The target was tRNA-specific adenosine deaminase from bacteria.

Target sequence: MNDNYYMRLAMKQAKAAAKEGEVPIGAVIVKNGKVIARAHNRRNASKNAVGHAEVLAIQRACKKTGDWRLSGCTLYVTLEPCVMCLGACYNARLPRVVFGAYDLSGEGCVQLAEQIGTTLNHHLELCGGVEEEACSDMLTEFFKQKRQK

Starting minibinder sequence: GEERAREEHKASVRNQLENMTFFSEASRAALRVFYSFLDNPEIPPEEITAELVIEQVREIARRGGGIRESDITQAVRDLARKMVRLYKHVLAQN

Modelled complex:
Amino acid sequence: MNDNYYMRLAMKQAKAAAKEGEVPIGAVIVKNGKVIARAHNRRNASKNAVGHAEVLAIQRACKKTGDWRLSGCTLYVTLEPCVMCLGACYNARLPRVVFGAYDLSGEGCVQLAEQIGTTLNHHLELCGGVEEEACSDMLTEFFKQKRQK
Amino acid sequence: GEERAREEHKASVRNQLENMTFFSEASRAALRVFYSFLDNPEIPPEEITAELVIEQVREIARRGGGIRESDITQAVRDLARKMVRLYKHVLAQN
């Protein structure tokens, strides 16, 4: 299992989101060393308030496997999940979620992960910082280009 | 200059972290350790790392300070990294 390799695949999805004018967030889901789903942020393009990379990737993985449970899977996402997306990961019974950059805007859920983990009857390993600099740089560059000085 | 800029950076980081809720004793210890590093003029900003924060939290656990080493979970480690990343972000803005 090579977390850096799979995070770089999620970064390819993030770049696709940027080409569509979306915040560059991408995700992949891996089972048994195979990528079973890829997605990127599409909130604006799809007019969908929950069109986050993680939710879309989960939906696609469930469709591919024919099961609502994603047992034995790892989700890789380029940015720290928000509380909605962490909840979706628990609902999908994902055993492992790996993220790249930390969310510095206040929407990330790392500070809540212990409380959620102790109150739900599903164990989910949440691990950040994989390809952190590269994931963070994509976000920084995206927002820098959007601002006029 | 340099001292005033450092005080402004510290205030910005504190304001952002004070808007977060820390639910475990290990998380709160990590926050206290991080603040102690920010307030220590002998520690240059570039020497403040998540690894140093966690090592001090581990020392607190070893001394029986209300935290067991098993309380230093991956979530606590990620929180320490987030705190340090936030500080680096603030420093980059000048």
């Amino acid at each position: 299992m090579n977390d850096n390799y799979y995070m770089r695949l999620a970064m390819k999805q993030a770049k696709a989101a940027a080409k569509e004018g979306e915040v560059p967030i991408g995700a992949v889901i891996v089972k048994n060393g195979k990528v079973i789903a890829r997605a990127h942020n599409r909130r604006n393009a799809s007019k969908n308030a929950v069109g986050h990379a993680e939710v879309l990737a989960i939906q696609r993985a469930c469709k591919k496997t024919g099961d609502w449970r994603l047992s034995g899977c790892t989700l890789y996402v380029t940015l720290e999940p928000c509380v909605m997306c962490l909840g979706a990961c628990y609902n999908a019974r994902l055993p492992r979620v790996v993220f790249g950059a930390y969310d510095l805007s206040g929407e990330g859920c790392v500070q809540l992960a212990e409380q959620i983990g102790t109150t739900l009857n599903h164990h989910l390993e949440l691990c950040g910082g994989v390809e952190e600099e590269a994931c963070s740089d994509m976000l920084t560059e995206f927002f820098k280009q959007k601002r006029q000085k | 200059g340099e001292e005033r800029a450092r005080e402004e950076h510290k205030a910005s980081v504190r304001n952002q972290l004070e808007n977060m809720t820390f639910f475990s004793e290990a998380s709160r210890a990590a926050l206290r350790v991080f603040y102690s590093f920010l307030d220590n003029p002998e520690i240059p900003p570039e020497e403040i790392t998540a690894e140093l924060v966690i090592e001090q939290v581990r020392e607190i656990a070893r001394r029986g300070g209300g935290i067991r080493e098993s309380d230093i979970t991956q979530a606590v480690r990620d929180l320490a990294r987030k705190m340090v990343r936030l500080y680096k972000h603030v420093l980059a803005q000048n």

All structures and binding outcomes described here were predicted by computation, and none was measured experimentally.

## Candidate 1: L79->H

The mutation L79->H replaced a leucine in the binder's fourth helix that rested against target V110 and Q111. The predicted interface was worse than that of the starting design, which was retained. The histidine could not be placed reliably, but a polar ring probably suited the hydrophobic V110 less well than leucine did.

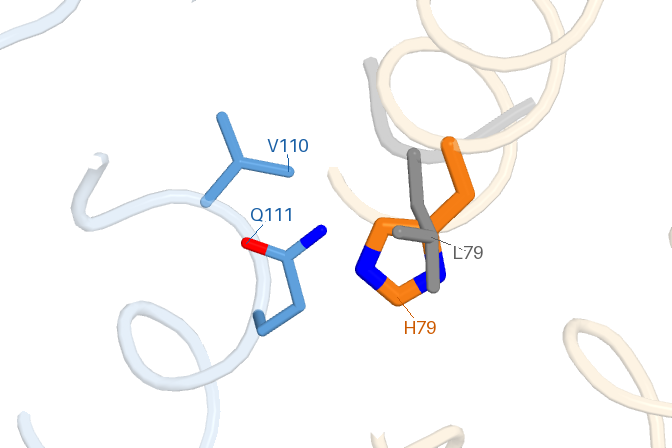
L79->H is shown near V110 and Q111, with the old side chain in gray, the new one in orange and target residues in blue. Here and below, any dashes link polar atoms that lie close in one sampled model; the description keeps to bonds found in a majority of the models.

## Candidate 2: A75->V + D78->T

In helix 4, binder A75 touched target E114, while D78 lay against Y102 and V110 and formed hydrogen bonds to Y102 and the G128 backbone. Once A75->V + D78->T was introduced, predicted binding became far tighter, and both mutations were carried forward. V75 still met E114, whereas T78 contacted F99 and Y102 and hydrogen-bonded to the target backbone at L126. Extra nonpolar bulk at 75 and removal of a charge beside the aromatic rings may both have helped, although their contributions could not be separated.

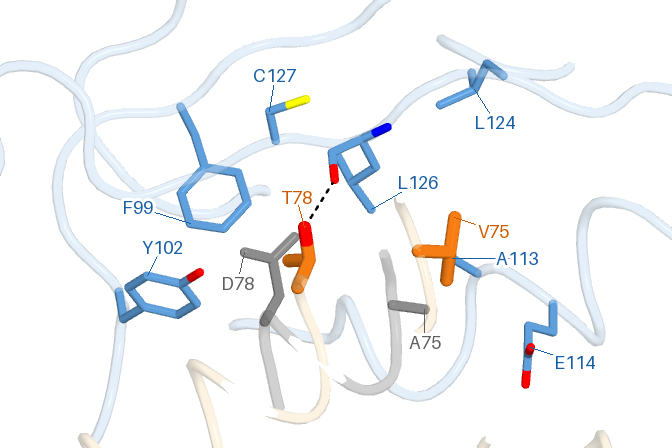
A75->V + D78->T is shown among target residues including F99, Y102, E114 and L126.

## Candidate 3: S24->M + R85->N

The binder's loop residue S24 hydrogen-bonded to target E114 through both backbone and side chain. In helix 4, R85 lay against target Y102 and L104 and formed a salt bridge with E132. Predicted affinity for S24->M + R85->N was severely compromised relative to the best design so far. No dependable bound arrangement emerged. Methionine lacks the hydroxyl and asparagine the positive charge, so either loss could have been responsible.

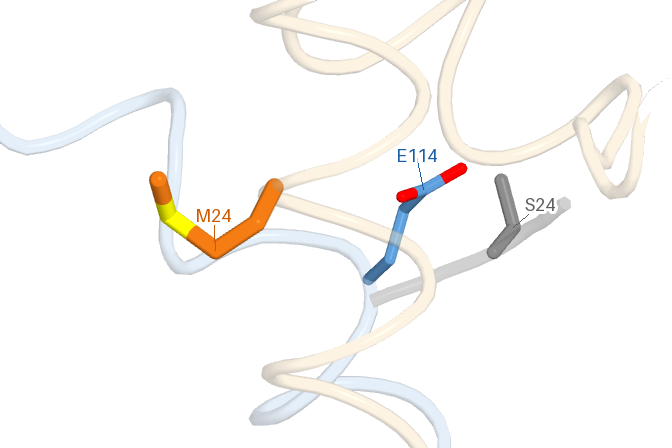
S24->M is overlaid on the earlier design's pose beside target E114.

## Candidate 4: F23->Q + T78->L

Binder F23, in the loop, contacted target E114, Q115 and T118, while T78 met F99, Y102 and the L126 backbone. With F23->Q + T78->L, the binder was predicted to grip the target less well than the best design so far. Q23 made hydrogen bonds with E114 and Q115. L78 found hydrophobic partners, including V110, but lacked the hydrogen bond to L126, and binder K82 lost its bond to the target's G108 backbone. These losses may have outweighed the gains.

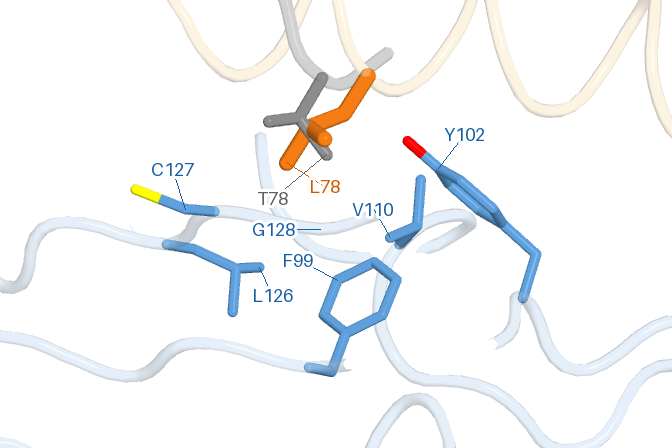
T78->L is shown with target F99, Y102, V110 and L126 to G128.

## Candidate 5: L79->F + R85->K

This pair altered two helix 4 residues, the leucine against target V110 and Q111 and the arginine spanning Y102, L104 and E132. The modelled interface for L79->F + R85->K was far worse than that of the best design so far, and its geometry was uncertain. Although both mutations preserved chemical class, phenylalanine may have been too bulky, or lysine unable to reproduce the contacts of arginine's flat guanidinium group.

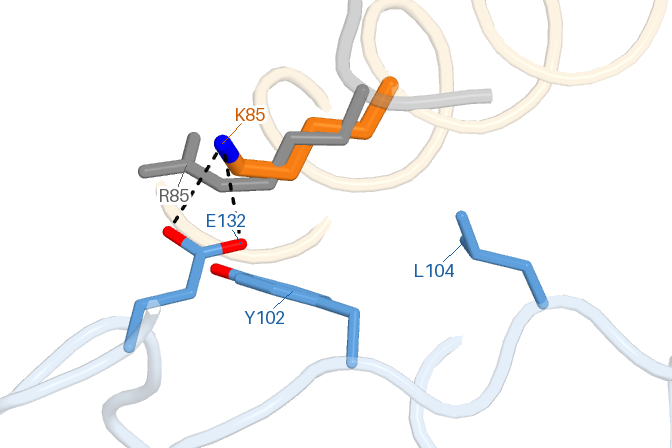
R85->K is shown beside target Y102, L104 and E132.

## Candidate 6: F23->R + R81->Y

Binder F23 lay along target E114, Q115 and T118, whereas R81 in helix 4 only grazed Y102. Once F23->R + R81->Y was introduced, the design became a weaker predicted binder than the best so far. Y81 settled against Y102, and R23 retained E114 and Q115 but not T118. Binder T21, F22 and S27 also gained interactions, so the contacts did not readily explain the decline.

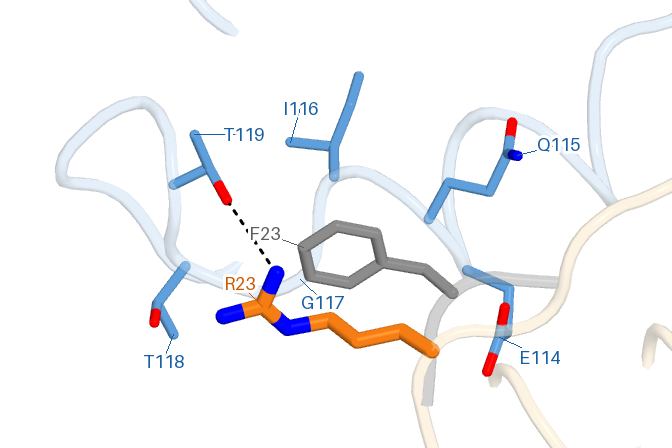
F23->R is shown along the target segment from E114 to T119.

## Candidate 7: S27->D + V75->N

Both original binder residues engaged target E114, S27 by a hydrogen bond from helix 2 and V75 by packing from helix 4. Computed affinity for S27->D + V75->N fell far below that of the best design so far, and neither new residue could be positioned with confidence. Aspartate plausibly repelled the glutamate, and asparagine may have been too polar for the space that valine had filled.

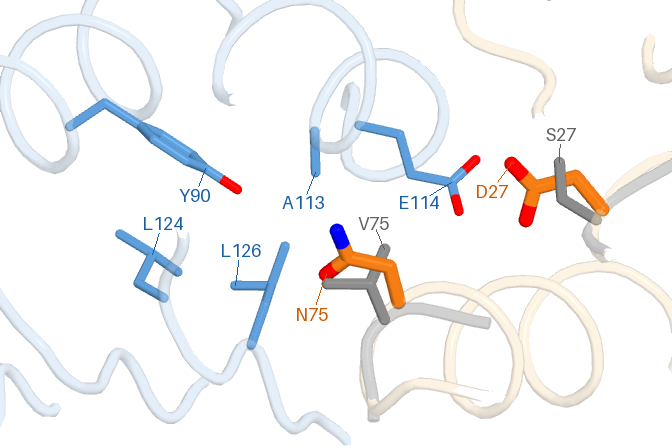
S27->D + V75->N is overlaid on the earlier design's pose near target Y90, A113, E114, L124 and L126.

## Candidate 8: Q74->S

The single mutation Q74->S shortened a helix 4 residue that leaned on target C127. With it, the binder was expected to grip the target better, and it became the best design so far. S74 touched target E125 and hydrogen-bonded to the L126 backbone, while binder V75 also reached L126. A short hydroxyl side chain probably let the helix fit more closely against this strand.

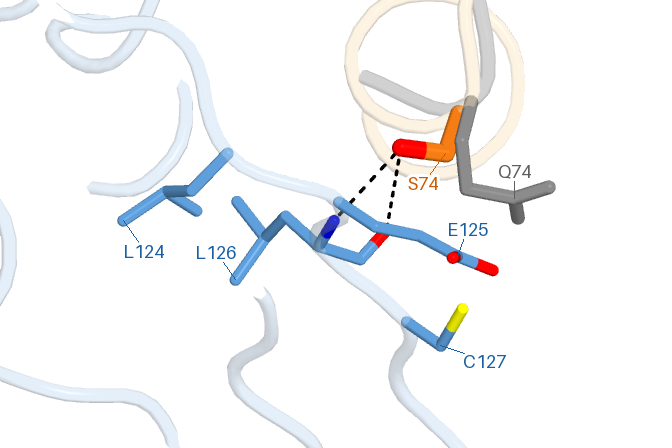
Q74->S is shown beside the target segment from L124 to C127.

## Candidate 9: V76->S

Binder V76, in helix 4, made only marginal contact with target E114. The predicted interface for V76->S was worse than that of the best design so far. Serine remained equally peripheral, and binder T78 gained contact with target V110, leaving no evident cause at the interface. The valine may instead have supported the binder's own packing.

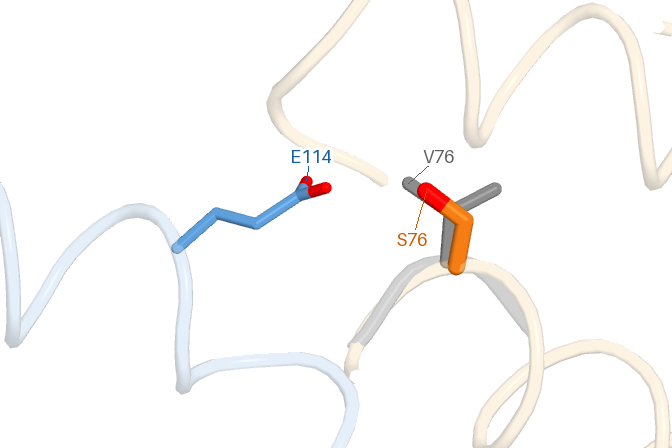
V76->S is shown with target E114.

## Candidate 10: G1->N + M20->N

The binder's N-terminal G1 had no persistent target contact, while its loop residue M20 rested on target Q111. Once G1->N + M20->N was introduced, the design became a tighter predicted binder, and both mutations were kept. N1 likewise found no steady partner, and N20 only brushed Q111 and Q115. Binder F23 gave up its packing, F22 met target Q115, and T78 reached V110. A loop rearrangement may have accounted for the gain, but neither mutation was tested alone.

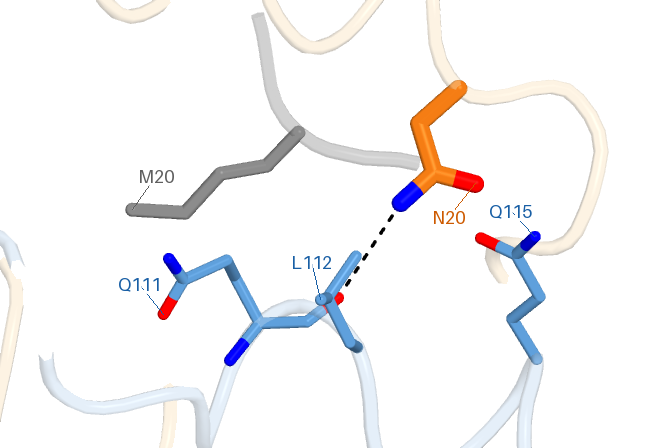
M20->N is shown near target Q111, L112 and Q115, with the earlier binder overlaid on the new pose.

## Candidate 11: F23->L + T78->D

Binder F23 now only skimmed target Q111 and E114, while T78 contacted F99, Y102, V110 and the L126 backbone. Predicted affinity for F23->L + T78->D was compromised relative to the best design so far. L23 hardly reached E114, and the restored aspartate hydrogen-bonded to Y102 and the G128 backbone instead of L126. Placing a charge among nonpolar groups may have been costly, although a contribution from L23 could not be excluded.

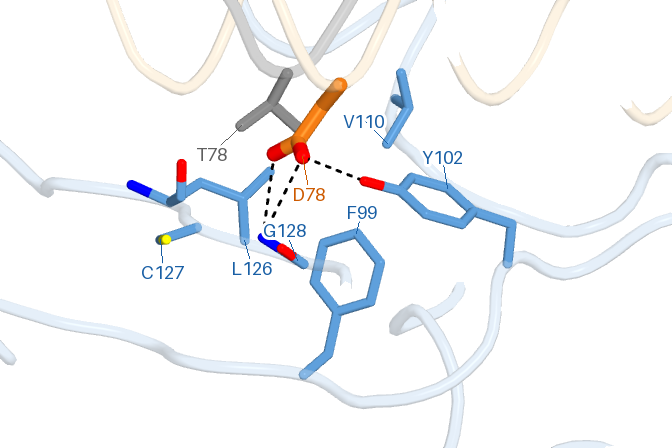
T78->D is shown with target F99, Y102, V110 and L126 to G128.

## Candidate 12: F23->E + L86->E

Glutamate replaced both binder F23, loosely adjacent to target Q111 and E114, and L86, which met target L104 from helix 4. With F23->E + L86->E, the modelled grip was far worse than that of the best design so far. No trustworthy pose was obtained. Repulsion from E114 and a charge facing the hydrophobic L104 were both plausible causes.

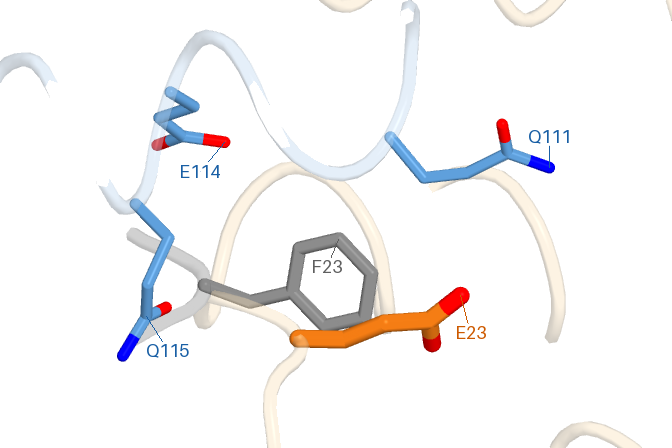
F23->E is shown near target Q111, E114 and Q115.

## Candidate 13: F23->L + V75->L

Leucine replaced binder F23, at the fringe of target Q111 and E114, and V75, which sat against E114. The computed interface for F23->L + V75->L was worse than that of the best design so far. L23 made little contact, L75 met target L126 instead of E114, and binder K82 lost its hydrogen bond to G108. The larger residue at 75 may have shifted the helix, but candidate 11 shared both F23->L and this lost bond, so the cause remained ambiguous.

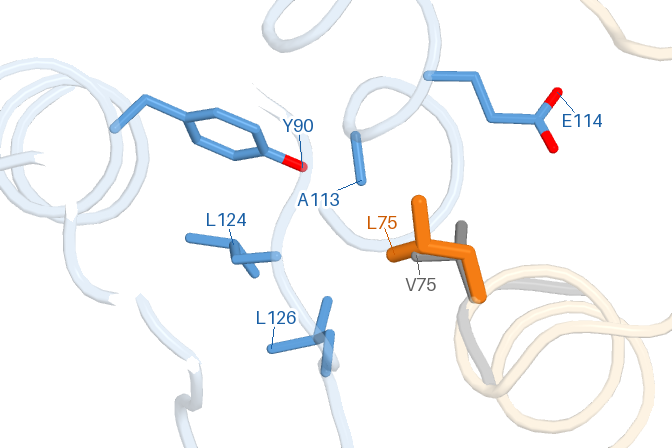
V75->L is shown among target Y90, A113, E114, L124 and L126.

## Candidate 14: S24->R + L86->F

Binder S24 supplied hydrogen bonds to target E114, and L86 covered target L104. Once S24->R + L86->F was introduced, predicted binding became far weaker than for the best design so far, and the complex could not be modelled confidently. Despite its complementary charge, arginine may not have fitted where serine did, and the rigid phenyl ring may have crowded L104.

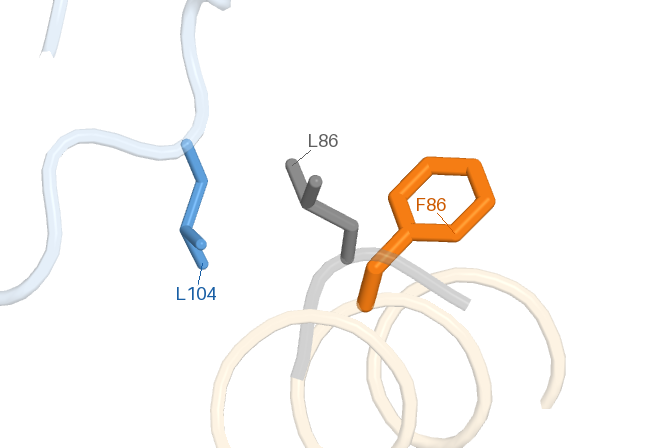
L86->F is overlaid on the earlier design's pose beside target L104.

## Candidate 15: L79->M

The mutation L79->M placed an unbranched side chain where the binder's leucine contacted target V110 and Q111. Expected affinity was reduced relative to the best design so far. M79 kept Q111 but lost V110, and binder T78 no longer lay against target Y102. Together with the histidine and phenylalanine variants, this suggested that leucine's shape mattered as well as its hydrophobicity.

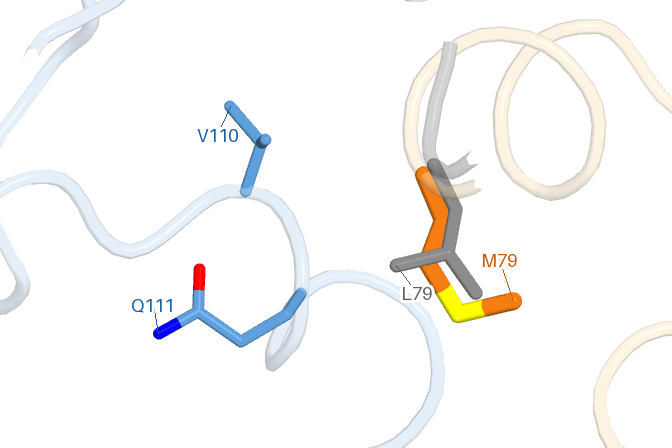
L79->M is shown with target V110 and Q111.

## The resulting design and the target's preferences

The best design overall was candidate 10, which carried G1->N + M20->N + Q74->S + A75->V + D78->T. It was predicted to bind far better than the starting design, and its interface was modelled with confidence.

Final sequence: NEERAREEHKASVRNQLENNTFFSEASRAALRVFYSFLDNPEIPPEEITAELVIEQVREIARRGGGIRESDITSVVRTLARKMVRLYKHVLAQN

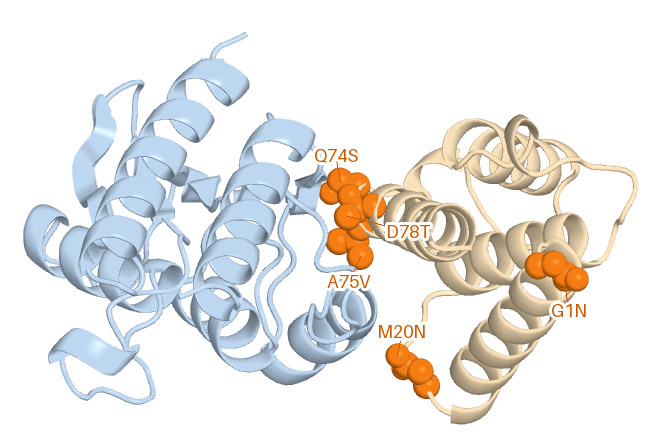
The final complex is shown with the target in pale blue, the binder in pale orange and side chains that differ from the start as orange spheres.

The predictions favored an interface carried mainly by binder helix 4, with compact side chains near the target's strands. Serine at 74 and threonine at 78 hydrogen-bonded to the target's L126 backbone, the threonine also fitted against F99, Y102 and V110, and valine at 75 met E114. Leucine was preferred at 79, against target V110 and Q111, and remained at 86, where it joined binder H89 against L104. Binder K82 and R85 supplied positive charges for target E80 and E132, although K82 and H89 were never varied. Outside this helix, the small hydroxyl residues S24 and S27 held target E114, and F22 covered Q115 and T118.

The predictions disfavored histidine or methionine at binder position 79 and serine at 76. With less certainty, because the mutations came in pairs, they also argued against long side chains at 24, acidic residues near target E114 or at 78 and 86, aromatic rings at 79 and 86, and replacement of binder F23, V75, T78 or R85.